The surface this binder covers is mostly a face of beta strands, rich in leucine, isoleucine and valine, with polar and charged residues along the strands and in the flanking loops. It belongs to an LpdD-like chaperone-like domain-containing protein from Candidatus Schekmanbacteria.

Target sequence: MSLELKIGKGKCQIYVEAHSYSDGLSILLHGGDKSHIGAVAISIPRQSLKEKRVTSCSTSILTITGHKDDIIAREMSETVCRSIKKTIVVVAGVHINRASSEDIKNVMRNCRKASKKLIELFNV

The starting minibinder has 64 residues: VRLVLDDLDGGGRLSAKDAEEFMEIYDRVRELIKRNPDAFSPEMVKAIFRNLRRMLILMINSNQ

This is the structural model for those sequences.
Amino acid sequence: MSLELKIGKGKCQIYVEAHSYSDGLSILLHGGDKSHIGAVAISIPRQSLKEKRVTSCSTSILTITGHKDDIIAREMSETVCRSIKKTIVVVAGVHINRASSEDIKNVMRNCRKASKKLIELFNV
Amino acid sequence: VRLVLDDLDGGGRLSAKDAEEFMEIYDRVRELIKRNPDAFSPEMVKAIFRNLRRMLILMINSNQ
Repeated sequence: MSLELKIGKGKCQIYVEAHSYSDGLSILLHGGDKSHIGAVAISIPRQSLKEKRVTSCSTSILTITGHKDDIIAREMSETVCRSIKKTIVVVAGVHINRASSEDIKNVMRNCRKASKKLIELFNV
Repeated sequence: VRLVLDDLDGGGRLSAKDAEEFMEIYDRVRELIKRNPDAFSPEMVKAIFRNLRRMLILMINSNQ
């Protein structure tokens, strides 16, 4: 099953492509002024990670120096993983030149909207 | 490593900076998978690299 979303307006608009696999979702998140790769977030549902009462997901973040996509990728990956309890992979590249804290807030708001839609469609 | 960049159509459609950024993430993903073999199913590995390939195509298309 696949899904394409466009959320927001202007420079903070994001595009989300999601494809369902047997054990999770593969998500591509892009937008902004220019396409690039900024971060990859991978969340895996875990029952016990080193015997410390793992709640629902263990997340790994890979980021490029000078890019802030790790915040966005982590939030989407963790949010979706906790809800559907499957492996989530987010490849994120949202590039806004000299992104302000307000730009980041707007993009994160749009990513939260996207996460809700993904959960609604895949958590049935 | 840089074989992925050499396999691009013409190679010149991606700036050196963008190519270096992509390869940095690509290599780090490979290392993460290699160090955590029990954490990544074959399907998840495929999903990760499929998304990396999709992003690379988007980067190439956005250069012009």

Two binder helices lie across this face. Helix 1 covers the target's I37, L62 and I64, while helix 2 runs over its S26, L28, V89 and V91. The loop between them approaches the target's D23 and I42. All structures and binding effects here are computed from modelled interfaces, not measured. Substitutions always refer to the binder, and each variant is compared with the baseline, the best design up to that point.

## Variant 1

The first change is R28T + E43D + I48L, written R28->T + E43->D + I48->L, and the predicted outcome is a decline in binding. In the starting design, R28 in helix 1 rests on target L62 and hydrogen-bonds to the backbone of target T63. In helix 2, E43 sits near the like-charged target D23, and I48 touches target I42 and V89. The variant cannot be placed reliably on the target, so the cause stays unresolved.

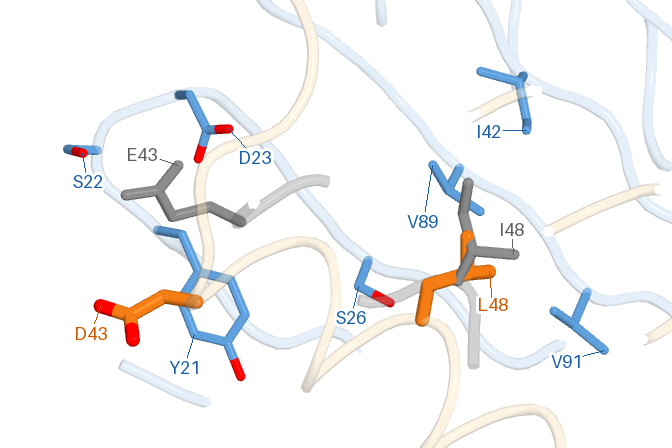
I48->L and E43->D near target D23, I42 and V89, with old side chains gray, new ones orange and target residues blue. These views use one predicted model apiece and draw its polar contacts as dashes; the text follows the consensus of the predictions, so the two can differ.

## Variant 2

With I48->L + N51->Q, predicted affinity stays about where it was. Leucine keeps target V89 but loses I42. The longer glutamine, also in helix 2, trades asparagine's hydrogen bonds to the target's S26 side chain and I27 backbone for bonds to the E17 and S26 backbone, and adds contact with L28. These exchanges seem to balance.

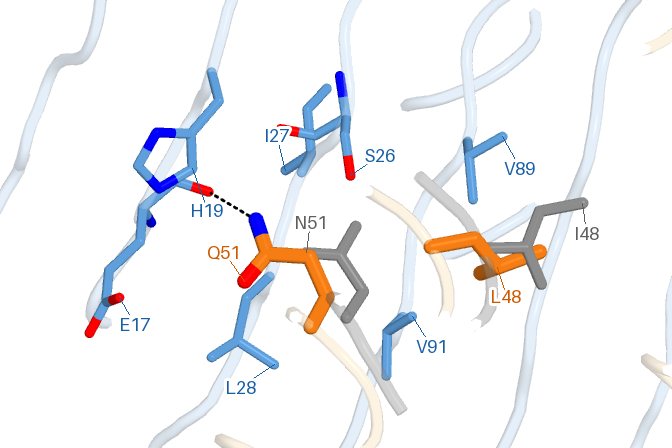
N51->Q and I48->L near target E17, S26, L28 and V89.

## Variant 3

For I25->N + R28->Y, the binding outlook is likely negative. I25 sits against the target's hydrophobic I37, L62 and I64, and the polar asparagine loses I37 and the neighbouring T63. Tyrosine still touches target L62 but drops arginine's bond to the T63 backbone. Either loss could loosen helix 1.

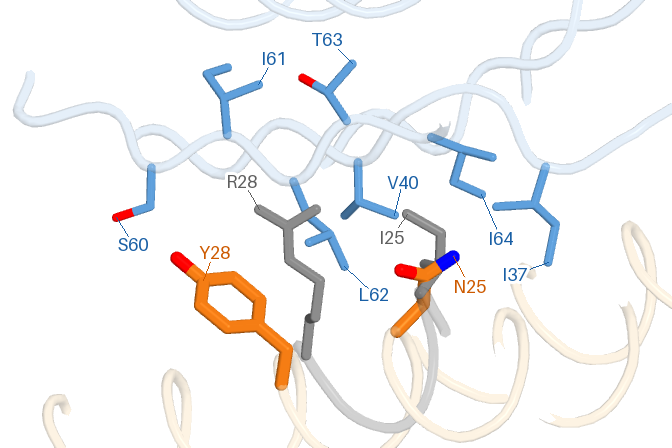
I25->N and R28->Y near target I37, L62, T63 and I64.

## Variant 4

Introducing R28->M + L52->N + L58->F lowers the predicted affinity, and no dependable bound arrangement emerges. Methionine cannot make arginine's side-chain hydrogen bond. Asparagine puts a polar group where L52, in helix 2, grazes target I37, V40 and V91, and phenylalanine adds bulk beside target L28 and H30. Their effects cannot be separated here.

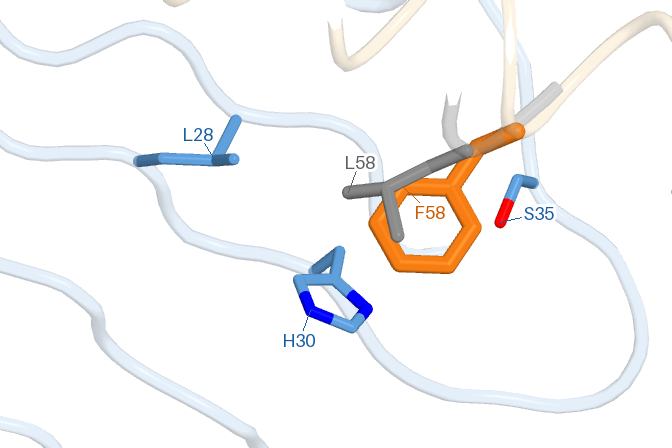
L58->F near target L28, H30 and S35.

## Variant 5

E21->K leaves the binder neither more nor less potent in the prediction. This helix 1 residue loses its hydrogen bond to target H67 but still leans on I64. Binder D18 also loses its salt bridge to target K34, while the connecting loop gains contacts with target I44 and T87. Since the charge can be reversed, the acid appears dispensable.

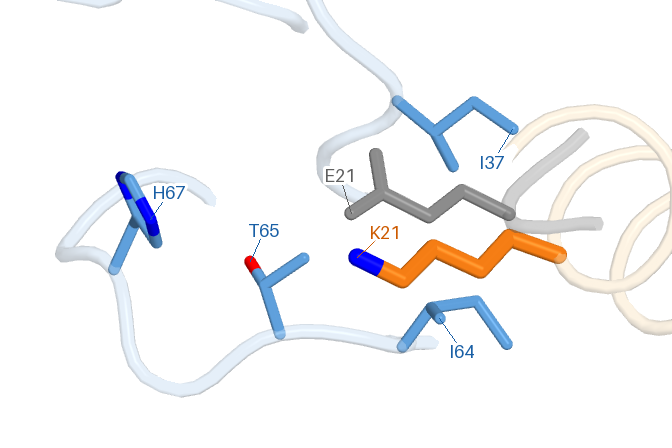
E21->K near target I64 and H67.

## Variant 6

Next comes E21->F + A39->L + A47->L, and predicted binding declines. All three add bulk: at position 21 beside target I64 and H67, at loop position 39 near target I44, and at position 47 in helix 2, against target Y21 and S26. Crowding is plausible, but the modelled complex is too uncertain to locate it.

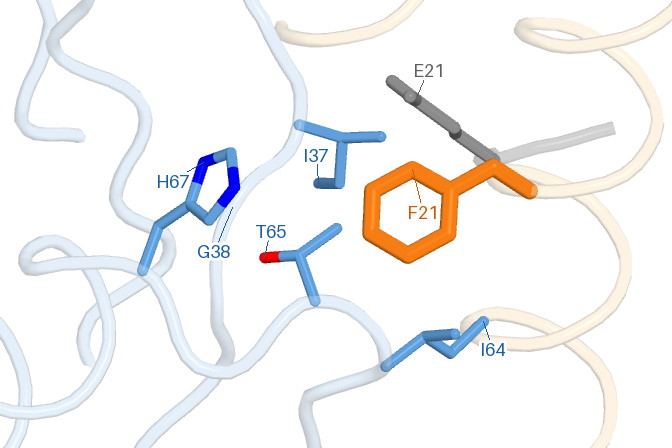
E21->F near target I37, I64 and H67.

## Variant 7

With L58->F alone, the computed affinity holds about steady. The ring keeps target H30 and gives up L28, which binder R54 now touches. This late part of helix 2 apparently has room for an aromatic, so L58->F by itself does not account for variant 4.

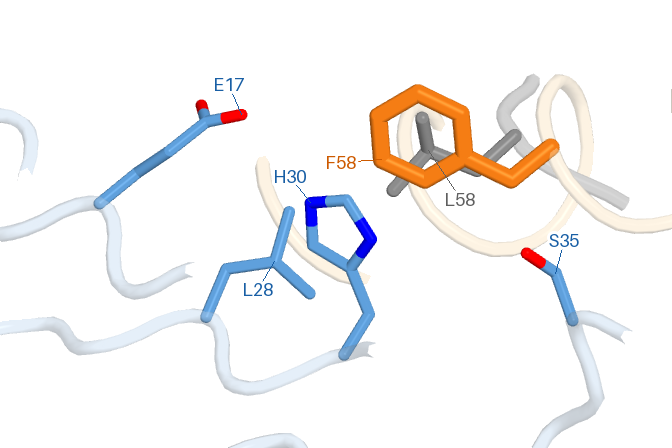
L58->F near target E17, L28 and H30.

## Variant 8

The binding outlook for S41->H is likely neutral. Histidine preserves this loop residue's hydrogen bond to target D23 and also lies against that aspartate. A small hydrogen-bond donor seems to serve as well as a large one.

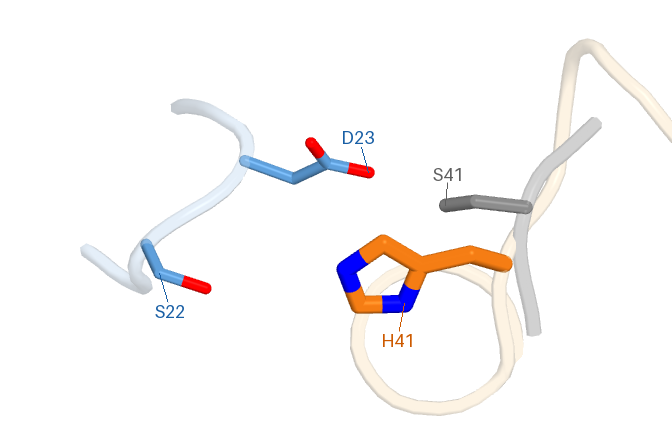
S41->H near target S22 and D23.

## Variant 9

Introducing E21->D + I48->M keeps the predicted affinity much the same. The shorter acid touches target I64 but no longer reaches H67, and the bridge from binder D18 to target K34 lapses again. Methionine, like leucine earlier, holds target V89 without I42. None of the lost contacts looks essential. The starting design remains the baseline.

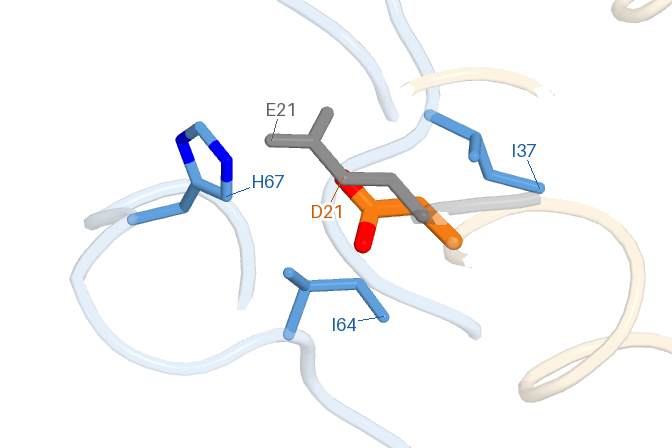
E21->D near target I37, I64 and H67.

## Variant 10

A47->G renders the binder far more potent in the prediction. Removing the methyl group ends this residue's contact with target Y21 but preserves its backbone hydrogen bond to S26. Binder M44 now reaches target Y21 and D23, and binder F40 reaches target T87, although the bridge to target K34 is lost.

Glycine usually costs a helix some stability, so the gain suggests that even alanine holds helix 2 too far from the strands. That would also fit the decline of the variant with leucine here. This design becomes the baseline.

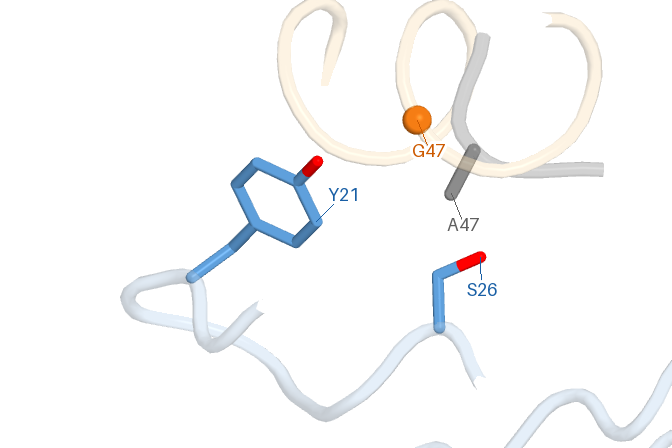
A47->G near target Y21 and S26.

## Variant 11

The new baseline receives I25->L + E43->K, and no real change in binding is predicted. Leucine keeps target I37 and V40 and exchanges I64 for L62, so the patch stays covered by a hydrophobic side chain. Position 43 touches target Y21 with either charge, and lysine forms no salt bridge with D23.

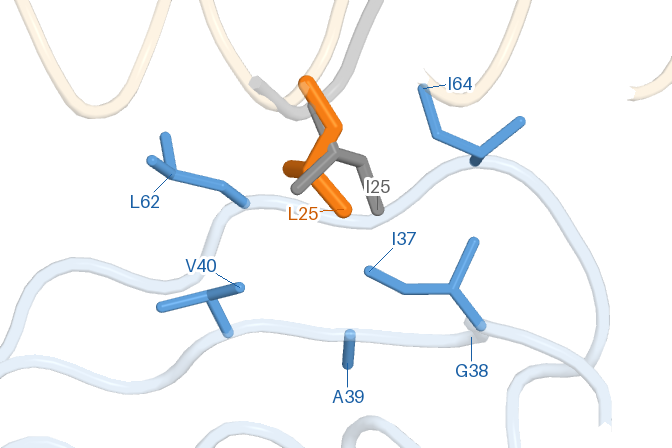
I25->L near target I37, V40, L62 and I64.

## Variant 12

With R28->Q + M44->Q, predicted affinity falls. Glutamine at 28 keeps target L62 but loses the T63 backbone bond. M44, early in helix 2, lies across target Y21, D23, G24, L25, T87 and V89. Its replacement keeps only D23 and T87, hydrogen-bonding to the latter, and several contacts from the binder's loop disappear. Either substitution could be responsible.

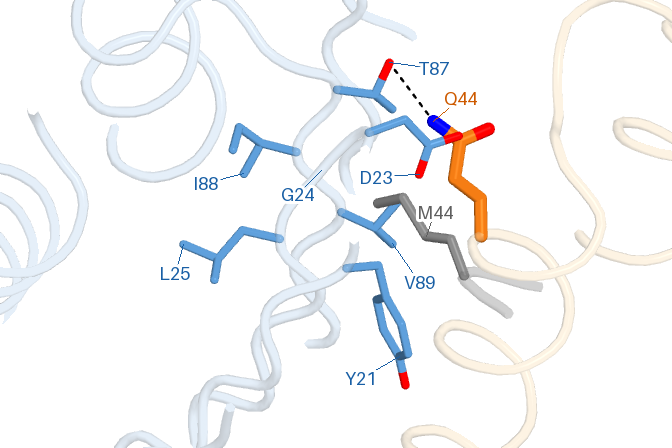
M44->Q near target Y21, D23, T87 and V89.

## Variant 13

For E21->G + F40->L + N51->Q, the binding outlook is likely neutral. Glycine all but abandons target I64, and leucine in the loop keeps target I42 while losing T87. Glutamine bonds to the backbone of target E17 and S26 and spreads over I27, L28 and V91, and the bridge to target K34 returns. The gains may offset the losses, and position 21 again seems to contribute little.

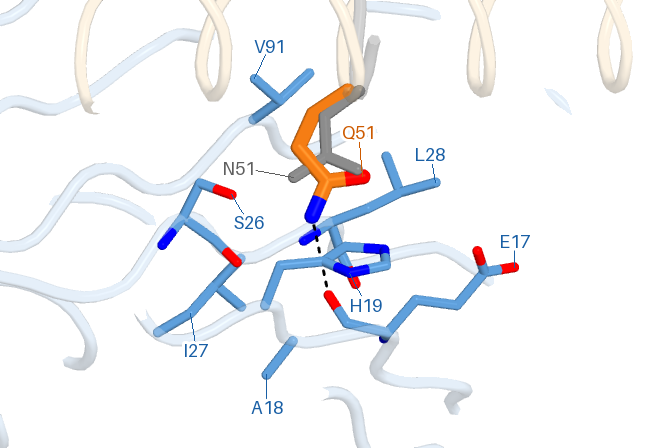
N51->Q near target E17, S26, I27, L28 and V91.

## Variant 14

Introducing M44->N lowers the predicted affinity. Asparagine stays against target Y21 and gains a hydrogen bond to D23, but no longer reaches G24, L25, T87 or V89. As the only substitution, it pins the decline on position 44. A polar bond apparently cannot replace broad nonpolar coverage here, which may also explain part of variant 12.

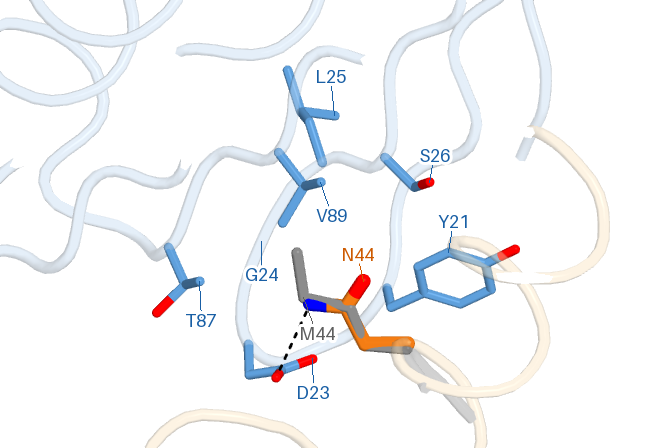
M44->N near target Y21, D23, L25, T87 and V89.

## Variant 15

I25->T + V29->F + N51->W is predicted to make the binder far less potent, and the model finds no convincing way to seat it. Threonine is smaller and more polar than I25, while phenylalanine enlarges a helix 1 residue facing target V40 and L62. Tryptophan replaces a compact partner of target S26 with a bulky ring system. Any of these could disrupt the fit.

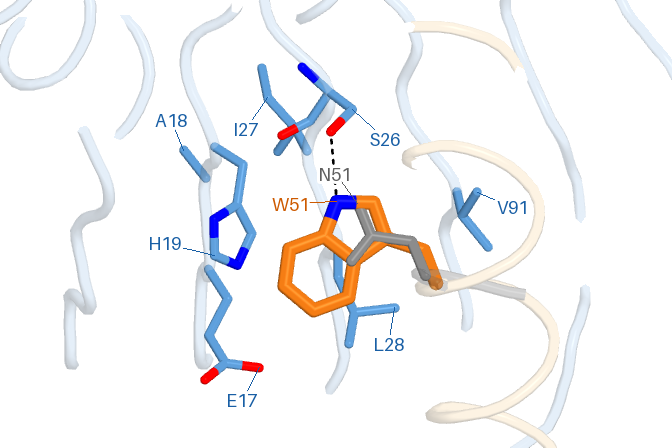
N51->W near target S26, I27, L28 and V91.

## Variant 16

The next change is R28->K + R54->H, and predicted binding is essentially unchanged. Lysine preserves both the contact with target L62 and the bond to the T63 backbone. Every variant that replaced R28 with an uncharged residue declined, which hints that a long, basic donor matters, though each carried other substitutions. In helix 2, histidine turns the salt bridge with target E17 into a hydrogen bond and adds contact with L28.

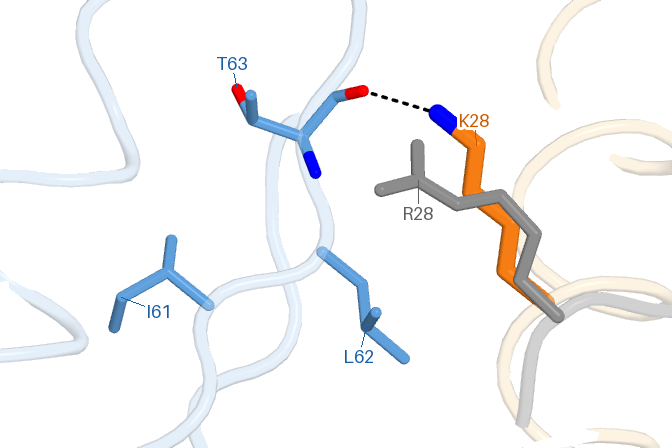
R28->K near target I61, L62 and T63.

## Variant 17

With M44->L + N51->T, predicted affinity rises. Leucine keeps target Y21, D23, G24 and T87 covered, despite losing L25 and V89. Threonine gives up the bond to the target's S26 backbone, but still hydrogen-bonds to that serine and touches both L28 and V91. Binder N36 and F40 also gain contact with target I44.

Threonine's hydroxyl and methyl groups plausibly suit a spot where a serine borders hydrophobic residues, but the credit belongs to the pair. Both enter the baseline.

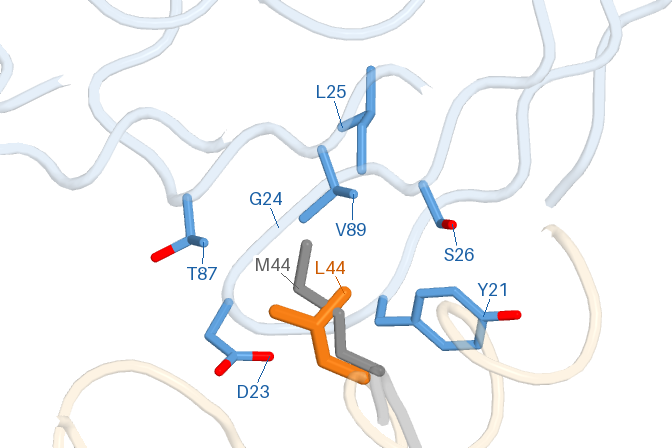
M44->L near target Y21, D23, G24 and T87.

## Variant 18

The binding outlook for L44->K + R54->N + M59->Q is likely strongly negative. Lysine gains a salt bridge with target D23 and a hydrogen bond to T87, but leaves Y21 and G24, and the binder's loop loses contacts with target I44 and T87. Asparagine at 54 no longer reaches target E17. Glutamine at 59, late in helix 2, shifts from target I37 toward S35 while keeping H36.

The blame cannot be divided, but once more a polar residue at 44 accompanies a decline despite making new bonds.

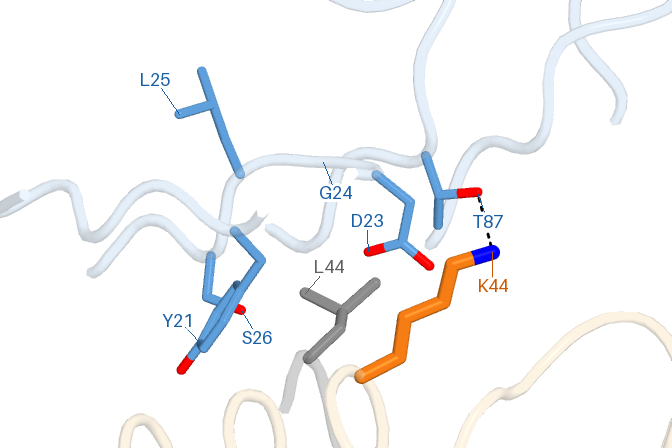
L44->K near target Y21, D23, G24 and T87.

## Variant 19

Introducing V4->E + D18->E + I48->V raises the predicted affinity. In helix 1, D18 only brushes target K34 and H36, whereas the longer glutamate forms a salt bridge with K34. Valine keeps target V89 with less bulk, and position 4 has no lasting target contact before or after. Binder F40 loses target I42 and I44.

The bridge is a tempting explanation, but it has come and gone in neutral variants, and no substitution is isolated here. All three are carried forward.

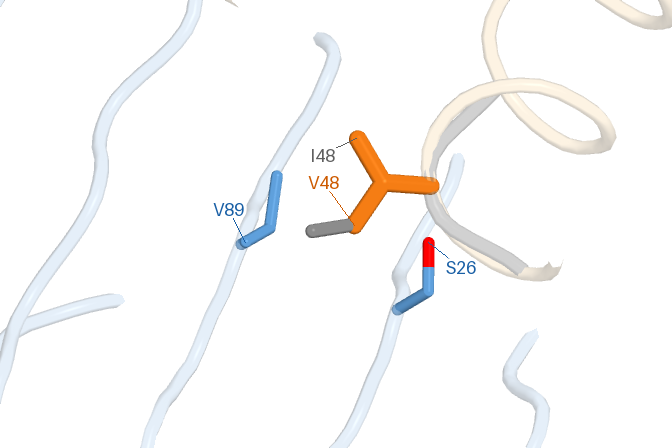
I48->V near target S26 and V89.

## The resulting design

The best design overall carries V4->E + D18->E + M44->L + A47->G + I48->V + N51->T. It is predicted to bind far better than the starting design, with a confidently modelled interface.

Final sequence: VRLELDDLDGGGRLSAKEAEEFMEIYDRVRELIKRNPDAFSPELVKGVFRTLRRMLILMINSNQ

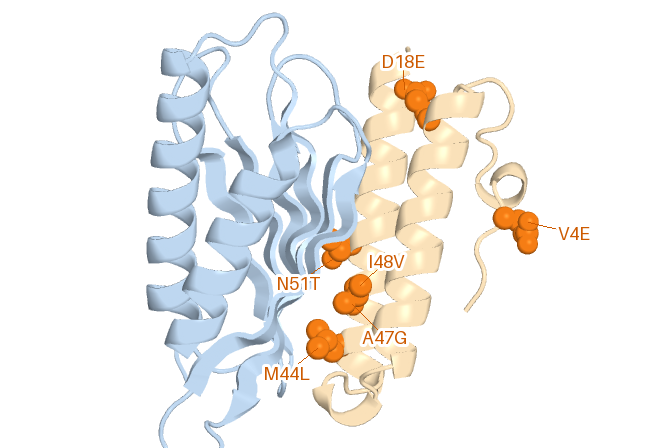
The final complex, with the target pale blue, the binder pale orange and side chains that differ from the start as orange spheres.

## What this target wants

The predictions favor a helix 2 that fits closely against the strands. The clearest preferences are glycine at binder position 47, with its backbone bonded to target S26, and a nonpolar side chain such as leucine or methionine at 44, covering target Y21 through T87. Threonine at 51 and valine at 48 fit this picture, although each improved the design only alongside other substitutions. Binder M55 and M59 cover the region around target H36 and I37, and arginine or histidine at 54 engages target E17.

On helix 1, the predictions favor isoleucine or leucine at 25 over the target's hydrophobic patch, and arginine or lysine at 28 for the target's T63 backbone. Glutamate at 18 can reach target K34. Binder positions 21, 41, 43 and 58 tolerate several side chains and offer little evident gain.

Above all, the predictions argue against polar residues at 44, even when they add a hydrogen bond or salt bridge. With less certainty, because these came in combinations, they also discourage polar residues at 25, uncharged ones at 28, and bulky side chains at 29, 47 and 51.